# Side-chain swaps in a minibinder against a bacterial RepL domain protein

How can a small helical protein grip a surface that is partly oily and partly charged? The site on this bacterial plasmid replication protein RepL domain-containing protein mixes nonpolar and aromatic side chains with acids, bases and amides. A binder has to cover the former without depriving the latter of hydrogen-bonding partners. All structures and binding outcomes here were computed, and none came from an experiment.

Target sequence: MKRLTKTAVSDKIEANKDKIYRISDPIQLAEIFFPAKNAHQKRAAFLAILFEIKNAKDQKLDTTDHISKEYVLGQSSVTKARIKMSRIGLIRKRNGYWIFSSVFGKTLKNLITKIDAYQMPAQTDQEKKRERFYIEMAKNMN

Starting binder, 74 residues: SLTERERIEVVEAGGRGNPEMERILDEVHAERGDDEAALERAFRRVRPEASDARFQVFLAMYRSVVADVLARNA

Here is the predicted structure of the unmutated complex.
Amino acid sequence: MKRLTKTAVSDKIEANKDKIYRISDPIQLAEIFFPAKNAHQKRAAFLAILFEIKNAKDQKLDTTDHISKEYVLGQSSVTKARIKMSRIGLIRKRNGYWIFSSVFGKTLKNLITKIDAYQMPAQTDQEKKRERFYIEMAKNMN
Amino acid sequence: SLTERERIEVVEAGGRGNPEMERILDEVHAERGDDEAALERAFRRVRPEASDARFQVFLAMYRSVVADVLARNA
Repeated sequence: MKRLTKTAVSDKIEANKDKIYRISDPIQLAEIFFPAKNAHQKRAAFLAILFEIKNAKDQKLDTTDHISKEYVLGQSSVTKARIKMSRIGLIRKRNGYWIFSSVFGKTLKNLITKIDAYQMPAQTDQEKKRERFYIEMAKNMN
Repeated sequence: SLTERERIEVVEAGGRGNPEMERILDEVHAERGDDEAALERAFRRVRPEASDARFQVFLAMYRSVVADVLARNA
């Protein structure tokens, strides 16, 4: 099972920071994974692969070999996009078919949980005491 | 709208020596508008039987290339 790398998570967050914030369409998702300014065909190949799997019978795509010709994309870009999508856990090959994989979503959900836990309000006695101190300071400043 | 220099840069970056893509981009630049309908008319002059998904993938690539070219020349 491939793990989401720190680099991939960092690129995803950086690519979206000015948009406040959410992946509202597949183009923004492609920009997260292929952030280089000149990666135009890889981002397009990413979209094409997603559409092909989504619309395949039972969401099982038997080949990606037609995508370069049908979408007028370089074969290198299609191959590199497919490899990266598989490596990060968005897709995988199973029983001869390309299918969606839940590995990326599960890994990202786990990361969000860890970030939320780190940002939780103070829970130890010392943390609670420090928090109460700052609240009292704010009251006395008025 | 794109200058002639910017159009050349778009064909270079988006076409990457692919004759069919370069034909599509030439048709796009021959259109009088750059709205989605005009881009679709141009695309379908080269690929009349392409699915909507194939056009949408082209459109995403084209707008990405144009944005990059405009940013470089700003």

In the starting model, the binder's fourth helix lay across the target from Tyr71 to His40, while its second helix and nearby loops reached Val72, Glu70 and Gln41 of the target. Each design was made from, and compared with, the parent sequence, meaning the best binder up to that point.

## E20R

With E20R, the binder was predicted to end up binding far worse. Glu20, in the binder's second helix, had rested against target Val72. The swap reversed its charge, but the variant could not be placed reliably on the target, so there were no new contacts to explain the result.

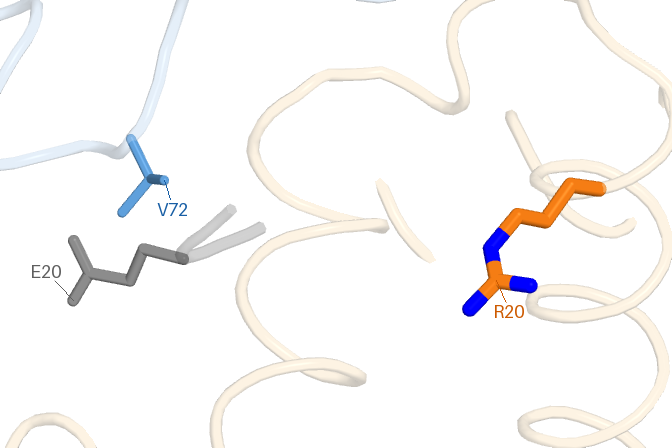
E20R laid onto the earlier pose near target Val72, with the old side chain gray, the new one orange and the target blue. Dashes in these pictures mark polar contacts in a single prediction; some don't hold up in repeat predictions, and the text doesn't count them.

## R47V

The R47V complex was predicted to be much less tight than the parent's. Binder Arg47, in a loop, had formed a salt bridge with target Glu70 and a hydrogen bond to its backbone. Valine's side chain can do neither, and no dependable pose emerged.

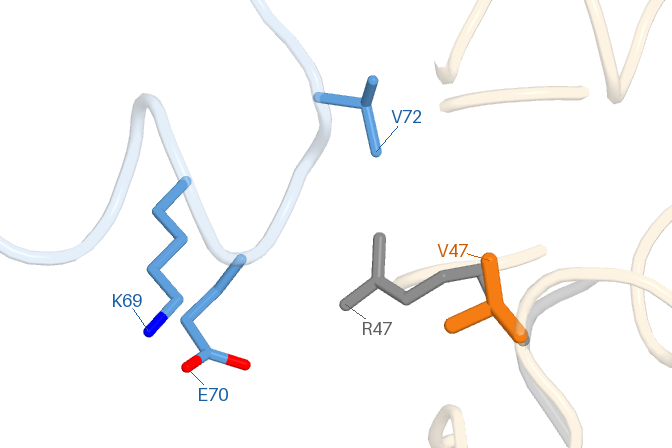
R47V laid onto the earlier pose beside target Lys69, Glu70 and Val72.

## R47S

R47S was modelled as about as effective a binder as its parent. Ser47 made no lasting target contact. The binder also lost its Arg54 salt bridge to Glu70 and its Gly14 backbone hydrogen bond to Gln41, while its Ala53 met target Phe51. Arginine thus seemed dispensable here, and valine's branched, nonpolar shape may simply have suited the loop poorly. The parent was kept.

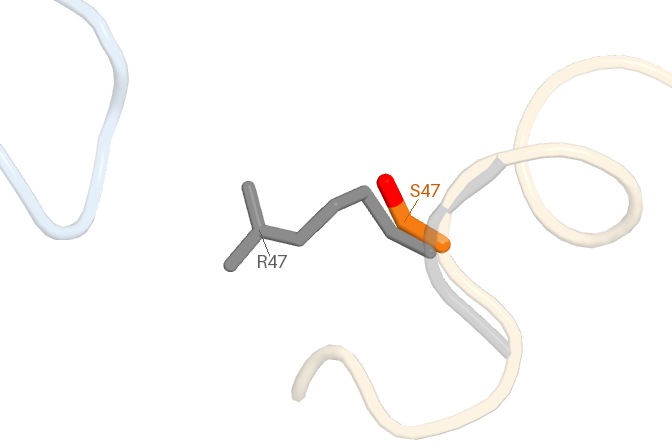
R47S with the old binder laid onto the new pose, and no target residue near enough to draw.

## V65L

The computed verdict on V65L was a severely impaired binder. Leucine touched target His40 from the fourth helix, as valine had. Binder Ala53 gained contact with Phe51, but Gly14 lost its hydrogen bond to Gln41. R47S had tolerated those same changes, so the extra bulk beside His40 was a likelier cause.

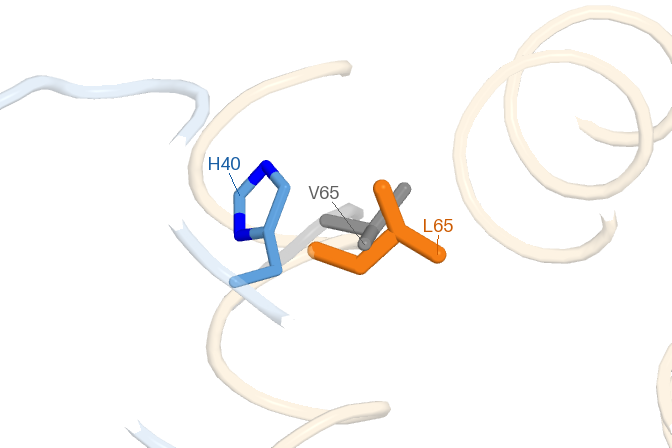
V65L beside target His40.

## E20R, A53Q and Q56L

Predicted affinity improved after E20R, A53Q and Q56L together. In the fourth helix, Ala53 had only grazed the target. Gln53 lay against target Phe51 and hydrogen-bonded to Asn55 and Tyr71, a good use of a nonpolar stem with a polar tip. Leu56, like the glutamine before it, had no consistent contact. Arg20 touched target Val72 and hydrogen-bonded to the Lys69 backbone, and binder Arg47 also reached Val72.

Since E20R alone had fared badly, one or both of its companions presumably made the difference. This design became the parent sequence.

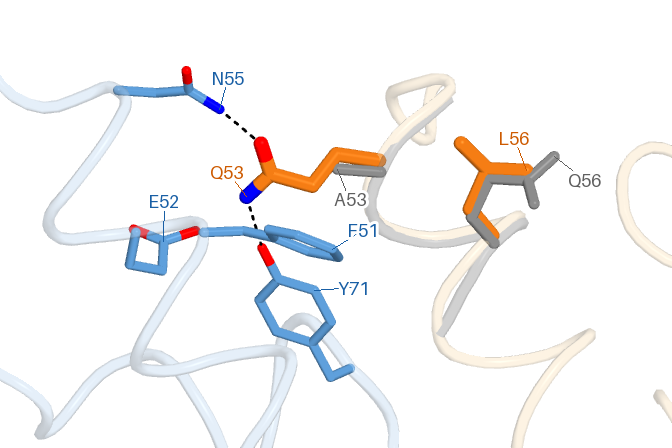
A53Q and Q56L near target Phe51, Glu52, Asn55 and Tyr71.

## R47K, Q53I and D68P

As for R47K, Q53I and D68P, the binder was expected to bind far worse. No credible pose was found. Isoleucine could not reproduce the hydrogen bonds of Gln53, and lysine offered fewer donors than Arg47. Proline, which tends to break helices, displaced an aspartate that had touched target Lys37 and hydrogen-bonded to His40. Any of these could have contributed.

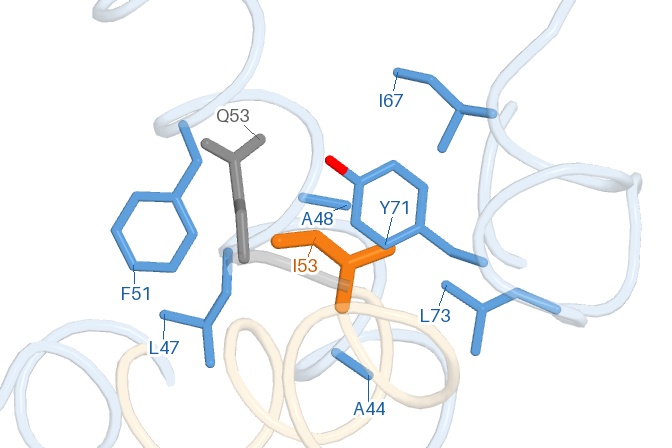
Q53I laid onto the earlier pose near target Leu47, Ala48, Phe51 and Tyr71.

## R20M

The R20M complex was predicted to be tighter than the parent's. Methionine gave up the hydrogen bond to the target's Lys69 backbone but stayed against Val72. An uncharged, flexible chain probably suited that nonpolar neighbor better than glutamate or arginine had. Met20 was carried forward in the new parent sequence.

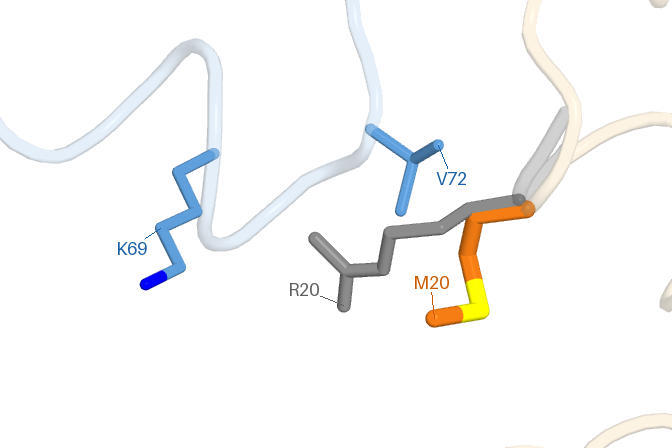
R20M beside target Lys69 and Val72.

## Q53R

Q53R was a weaker binder in the calculations. Arginine still touched target Phe51 and Asn55, but the hydrogen bond to Asn55 was gone. Glutamine's shorter, neutral side chain apparently placed its polar end more usefully.

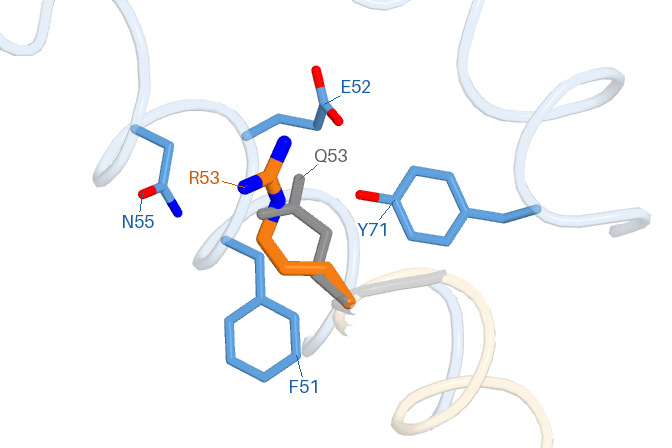
Q53R among target Phe51, Glu52, Asn55 and Tyr71.

## D52V, R54K and V65Y

The design combining D52V, R54K and V65Y was judged an impaired binder by prediction. Binder position 52 had no regular contact before or after. Lys54 preserved arginine's contacts with target Glu70 and Tyr71, including the salt bridge, and Tyr65 still touched His40. Elsewhere, target Gln41 lost contacts with binder Gly14 and Arg16 and gained one with Met61, and binder Arg47 left Val72. Bulk at 65 was a plausible culprit, though it was not isolated.

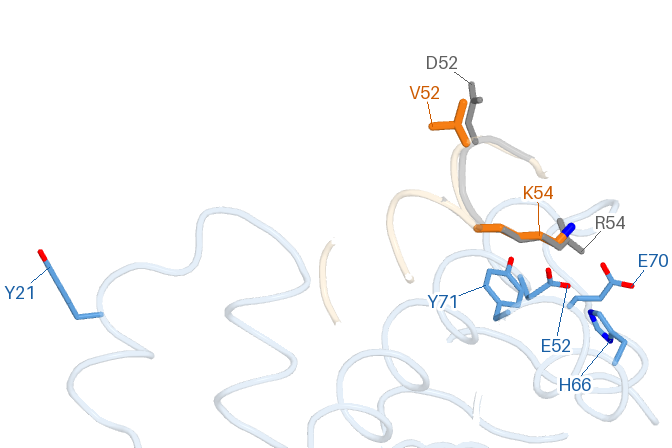
R54K and D52V near target Tyr21, Glu52, Glu70 and Tyr71.

## M21R, Q53F and V57L

Modelled affinity fell sharply after M21R, Q53F and V57L, and the pose was too uncertain to interpret. The swaps put a charge where binder Met21 had met target Val72, removed the amide of Gln53, and enlarged Val57. That valine had nestled among target Ala44, Leu47, Ala48, Phe51 and Tyr71, where room may have been limited.

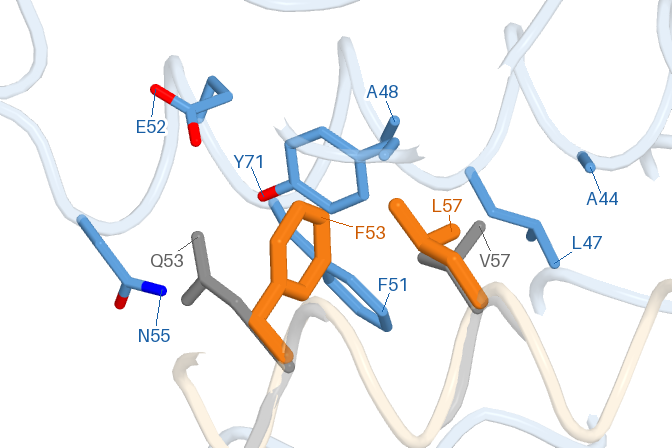
V57L and Q53F laid onto the earlier pose near target Ala44, Leu47, Phe51, Asn55 and Tyr71.

## N18S, R47H and Q53T

With N18S, R47H and Q53T, predicted binding ended up far worse. Binder loop position 18 only brushed target Val72 either way. His47 kept the hydrogen bond to the Glu70 backbone but lost the salt bridge and the Val72 contact, while binder Ile24 gained contact with Val72. Thr53 touched target Phe51 without bonding to Asn55. That loss echoed Q53R, but the blame could not be divided.

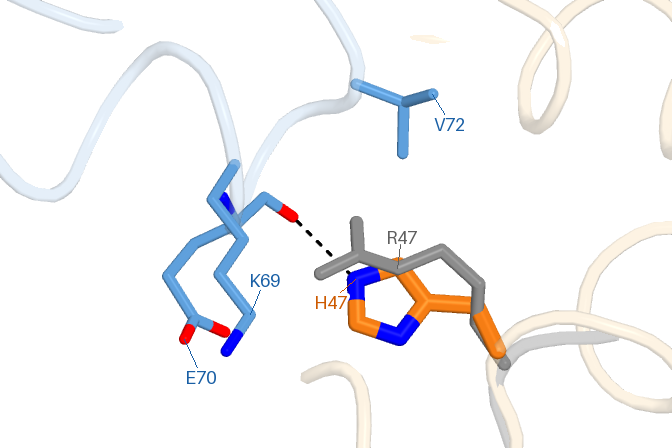
R47H beside target Lys69, Glu70 and Val72, with the old binder laid onto the new pose.

## L56F

The L56F complex was expected to be about as tight as the parent's. Binder Leu56 had by now settled against target Ile23. Phenylalanine instead met Ile13, Ile27 and Phe51, and the pose shifted. One set of nonpolar contacts seemed to have been traded for another of similar worth, and leucine stayed.

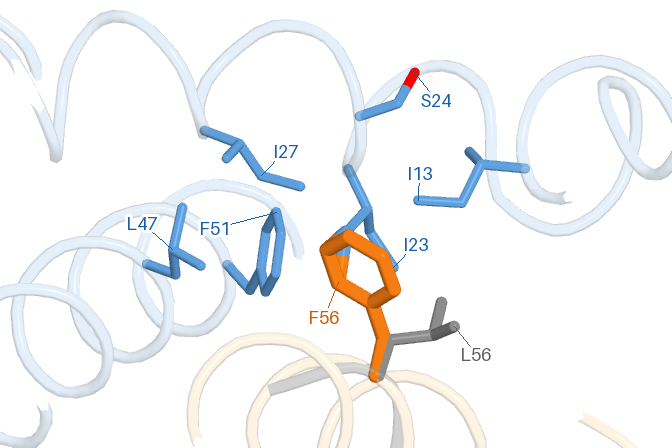
L56F near target Ile13, Ile23, Ile27 and Phe51, with the old binder laid onto the new pose.

## S64D

S64D was predicted to be a much weaker binder. Ser64, in the fourth helix, had hydrogen-bonded to target His40 and Arg43. Aspartate kept the His40 bond and formed a salt bridge with Arg43, but it also sat close to target Glu31, and the pose moved. Repulsion between the acids may have outweighed the new ion pair.

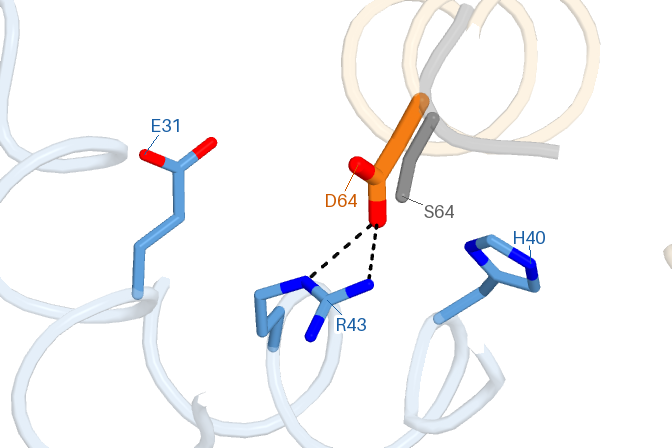
S64D among target Glu31, His40 and Arg43.

## D52H, L56M and V65A

The computed verdict on D52H, L56M and V65A was a roughly equivalent binder. His52 made no sustained contact, Met56 lost leucine's hold on target Ile23, and Ala65 still touched His40. Binder Arg54 gained a hydrogen bond to the Glu70 backbone, and Met61 reached Gln41. A smaller residue at 65 thus seemed acceptable, at least in this company. The parent was unchanged.

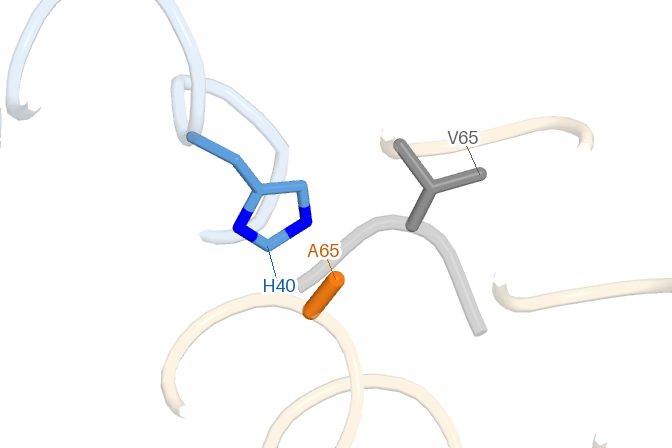
V65A beside target His40.

## V65Q

Predicted affinity was greatly reduced after V65Q. Glutamine remained against target His40, and binder Arg54 and Met61 gained the same contacts as in the previous design. However, binder Gly14 and Arg16 lost contacts with target Gln41. A polar replacement had fared as poorly as leucine, which pointed to size more than polarity.

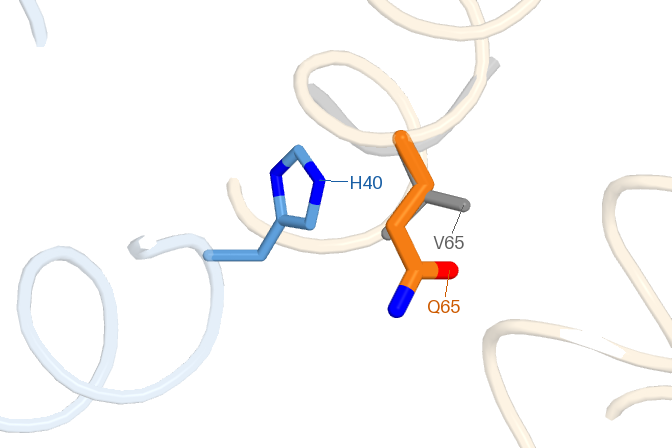
V65Q beside target His40.

## M21W, D52F and M61F

As for M21W, D52F and M61F, the binder was modelled as binding far worse, with no trustworthy placement on the target. Binder Met21 had touched Val72, Met61 had touched His40 and Ala44, and Asp52 had lacked a stable partner. Rigid rings may not have fitted where flexible methionines did, but no single swap could be blamed.

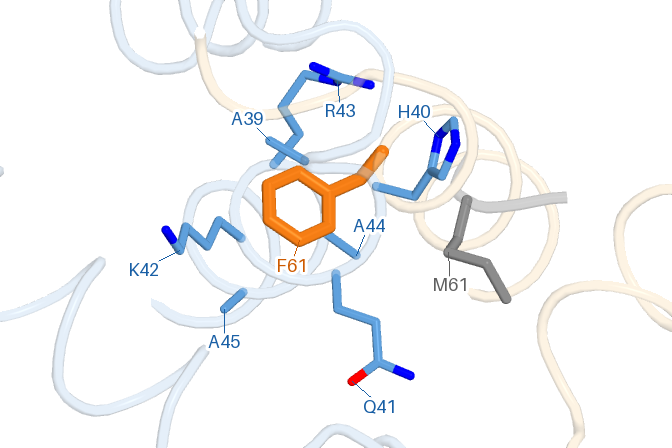
M61F laid onto the earlier pose near target His40, Gln41, Arg43 and Ala44.

## R54Q

The R54Q complex was computed to be tighter than the parent's. Gln54, in the fourth helix, still lay against target Glu70 and Tyr71, but without the salt bridge. The contacts did not explain the gain, although exposed ion pairs often repay little of the cost of shedding water. This design became the parent sequence.

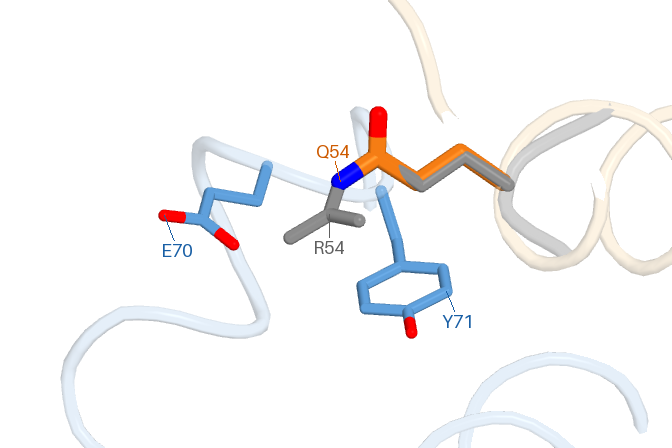
R54Q beside target Glu70 and Tyr71, with the old binder laid onto the new pose.

## V65W

V65W was a far weaker binder by prediction. Tryptophan touched target His40, but the pose shifted. Binder Met61 gained contacts with Gln41 and Leu73, while Gly14 and Arg16 let go of Gln41, and Arg16 lost its hydrogen bond to target Ser77. The large ring may have levered the binder out of place.

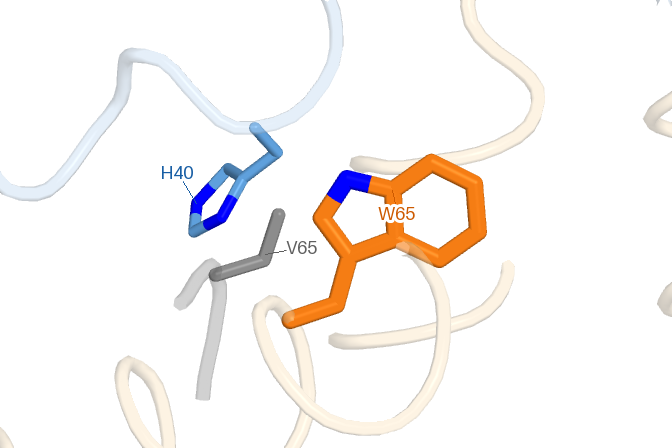
V65W beside target His40.

## V57I

The predicted verdict on V57I was an impaired binder. Isoleucine kept valine's contacts with target Ala44, Leu47, Ala48 and Tyr71 but lost Phe51. The pose shifted, and binder Arg16 lost its hydrogen bond to Ser77. Even one extra carbon seemed too much for this hollow.

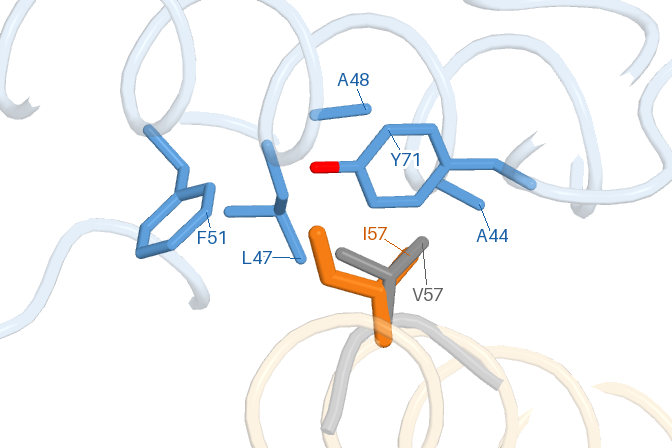
V57I among target Ala44, Leu47, Ala48, Phe51 and Tyr71.

## The resulting binder

The best design overall carried E20M, A53Q, R54Q and Q56L. It was predicted to bind far better than the starting binder, with a confidently modelled interface. In that model, binder Glu40 and Asp52 also formed salt bridges with target Lys12, although binder Arg44 placed a like charge nearby.

Final sequence: SLTERERIEVVEAGGRGNPMMERILDEVHAERGDDEAALERAFRRVRPEASDQQFLVFLAMYRSVVADVLARNA

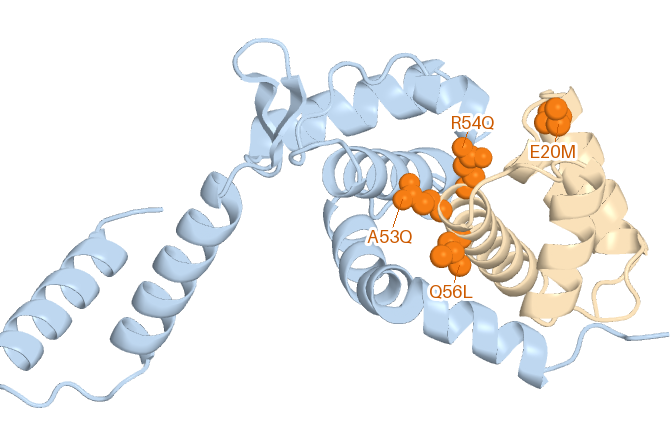
The final complex, with the target pale blue, the binder pale orange and side chains that differ from the start as orange spheres.

## What this target wants

The predictions favored an interface carried by the binder's fourth helix. At its center, Val57 filled the nonpolar hollow around target Ala44, Leu47 and Phe51, with Met61 alongside. Position 53 did best as glutamine, able to lie against Phe51 while hydrogen-bonding to Asn55. Neutral glutamine was preferred to arginine at 54, and position 56 accepted leucine or phenylalanine.

Near target His40, the models favored a small, neutral hydrogen-bonding residue at binder position 64 and nothing larger than valine at 65, with Asp68 supplying another hydrogen bond. Target Val72 was best served by methionine at binder position 20, next to the retained Met21. Binder Gly14 and Arg16 held Gln41, while loop position 47 accepted arginine or serine but not valine.

The changes to avoid, according to these predictions, were added bulk at 57 or 65 and an acid at 64 near target Glu31. Close fit and well-placed neutral side chains appeared to matter more than salt bridges.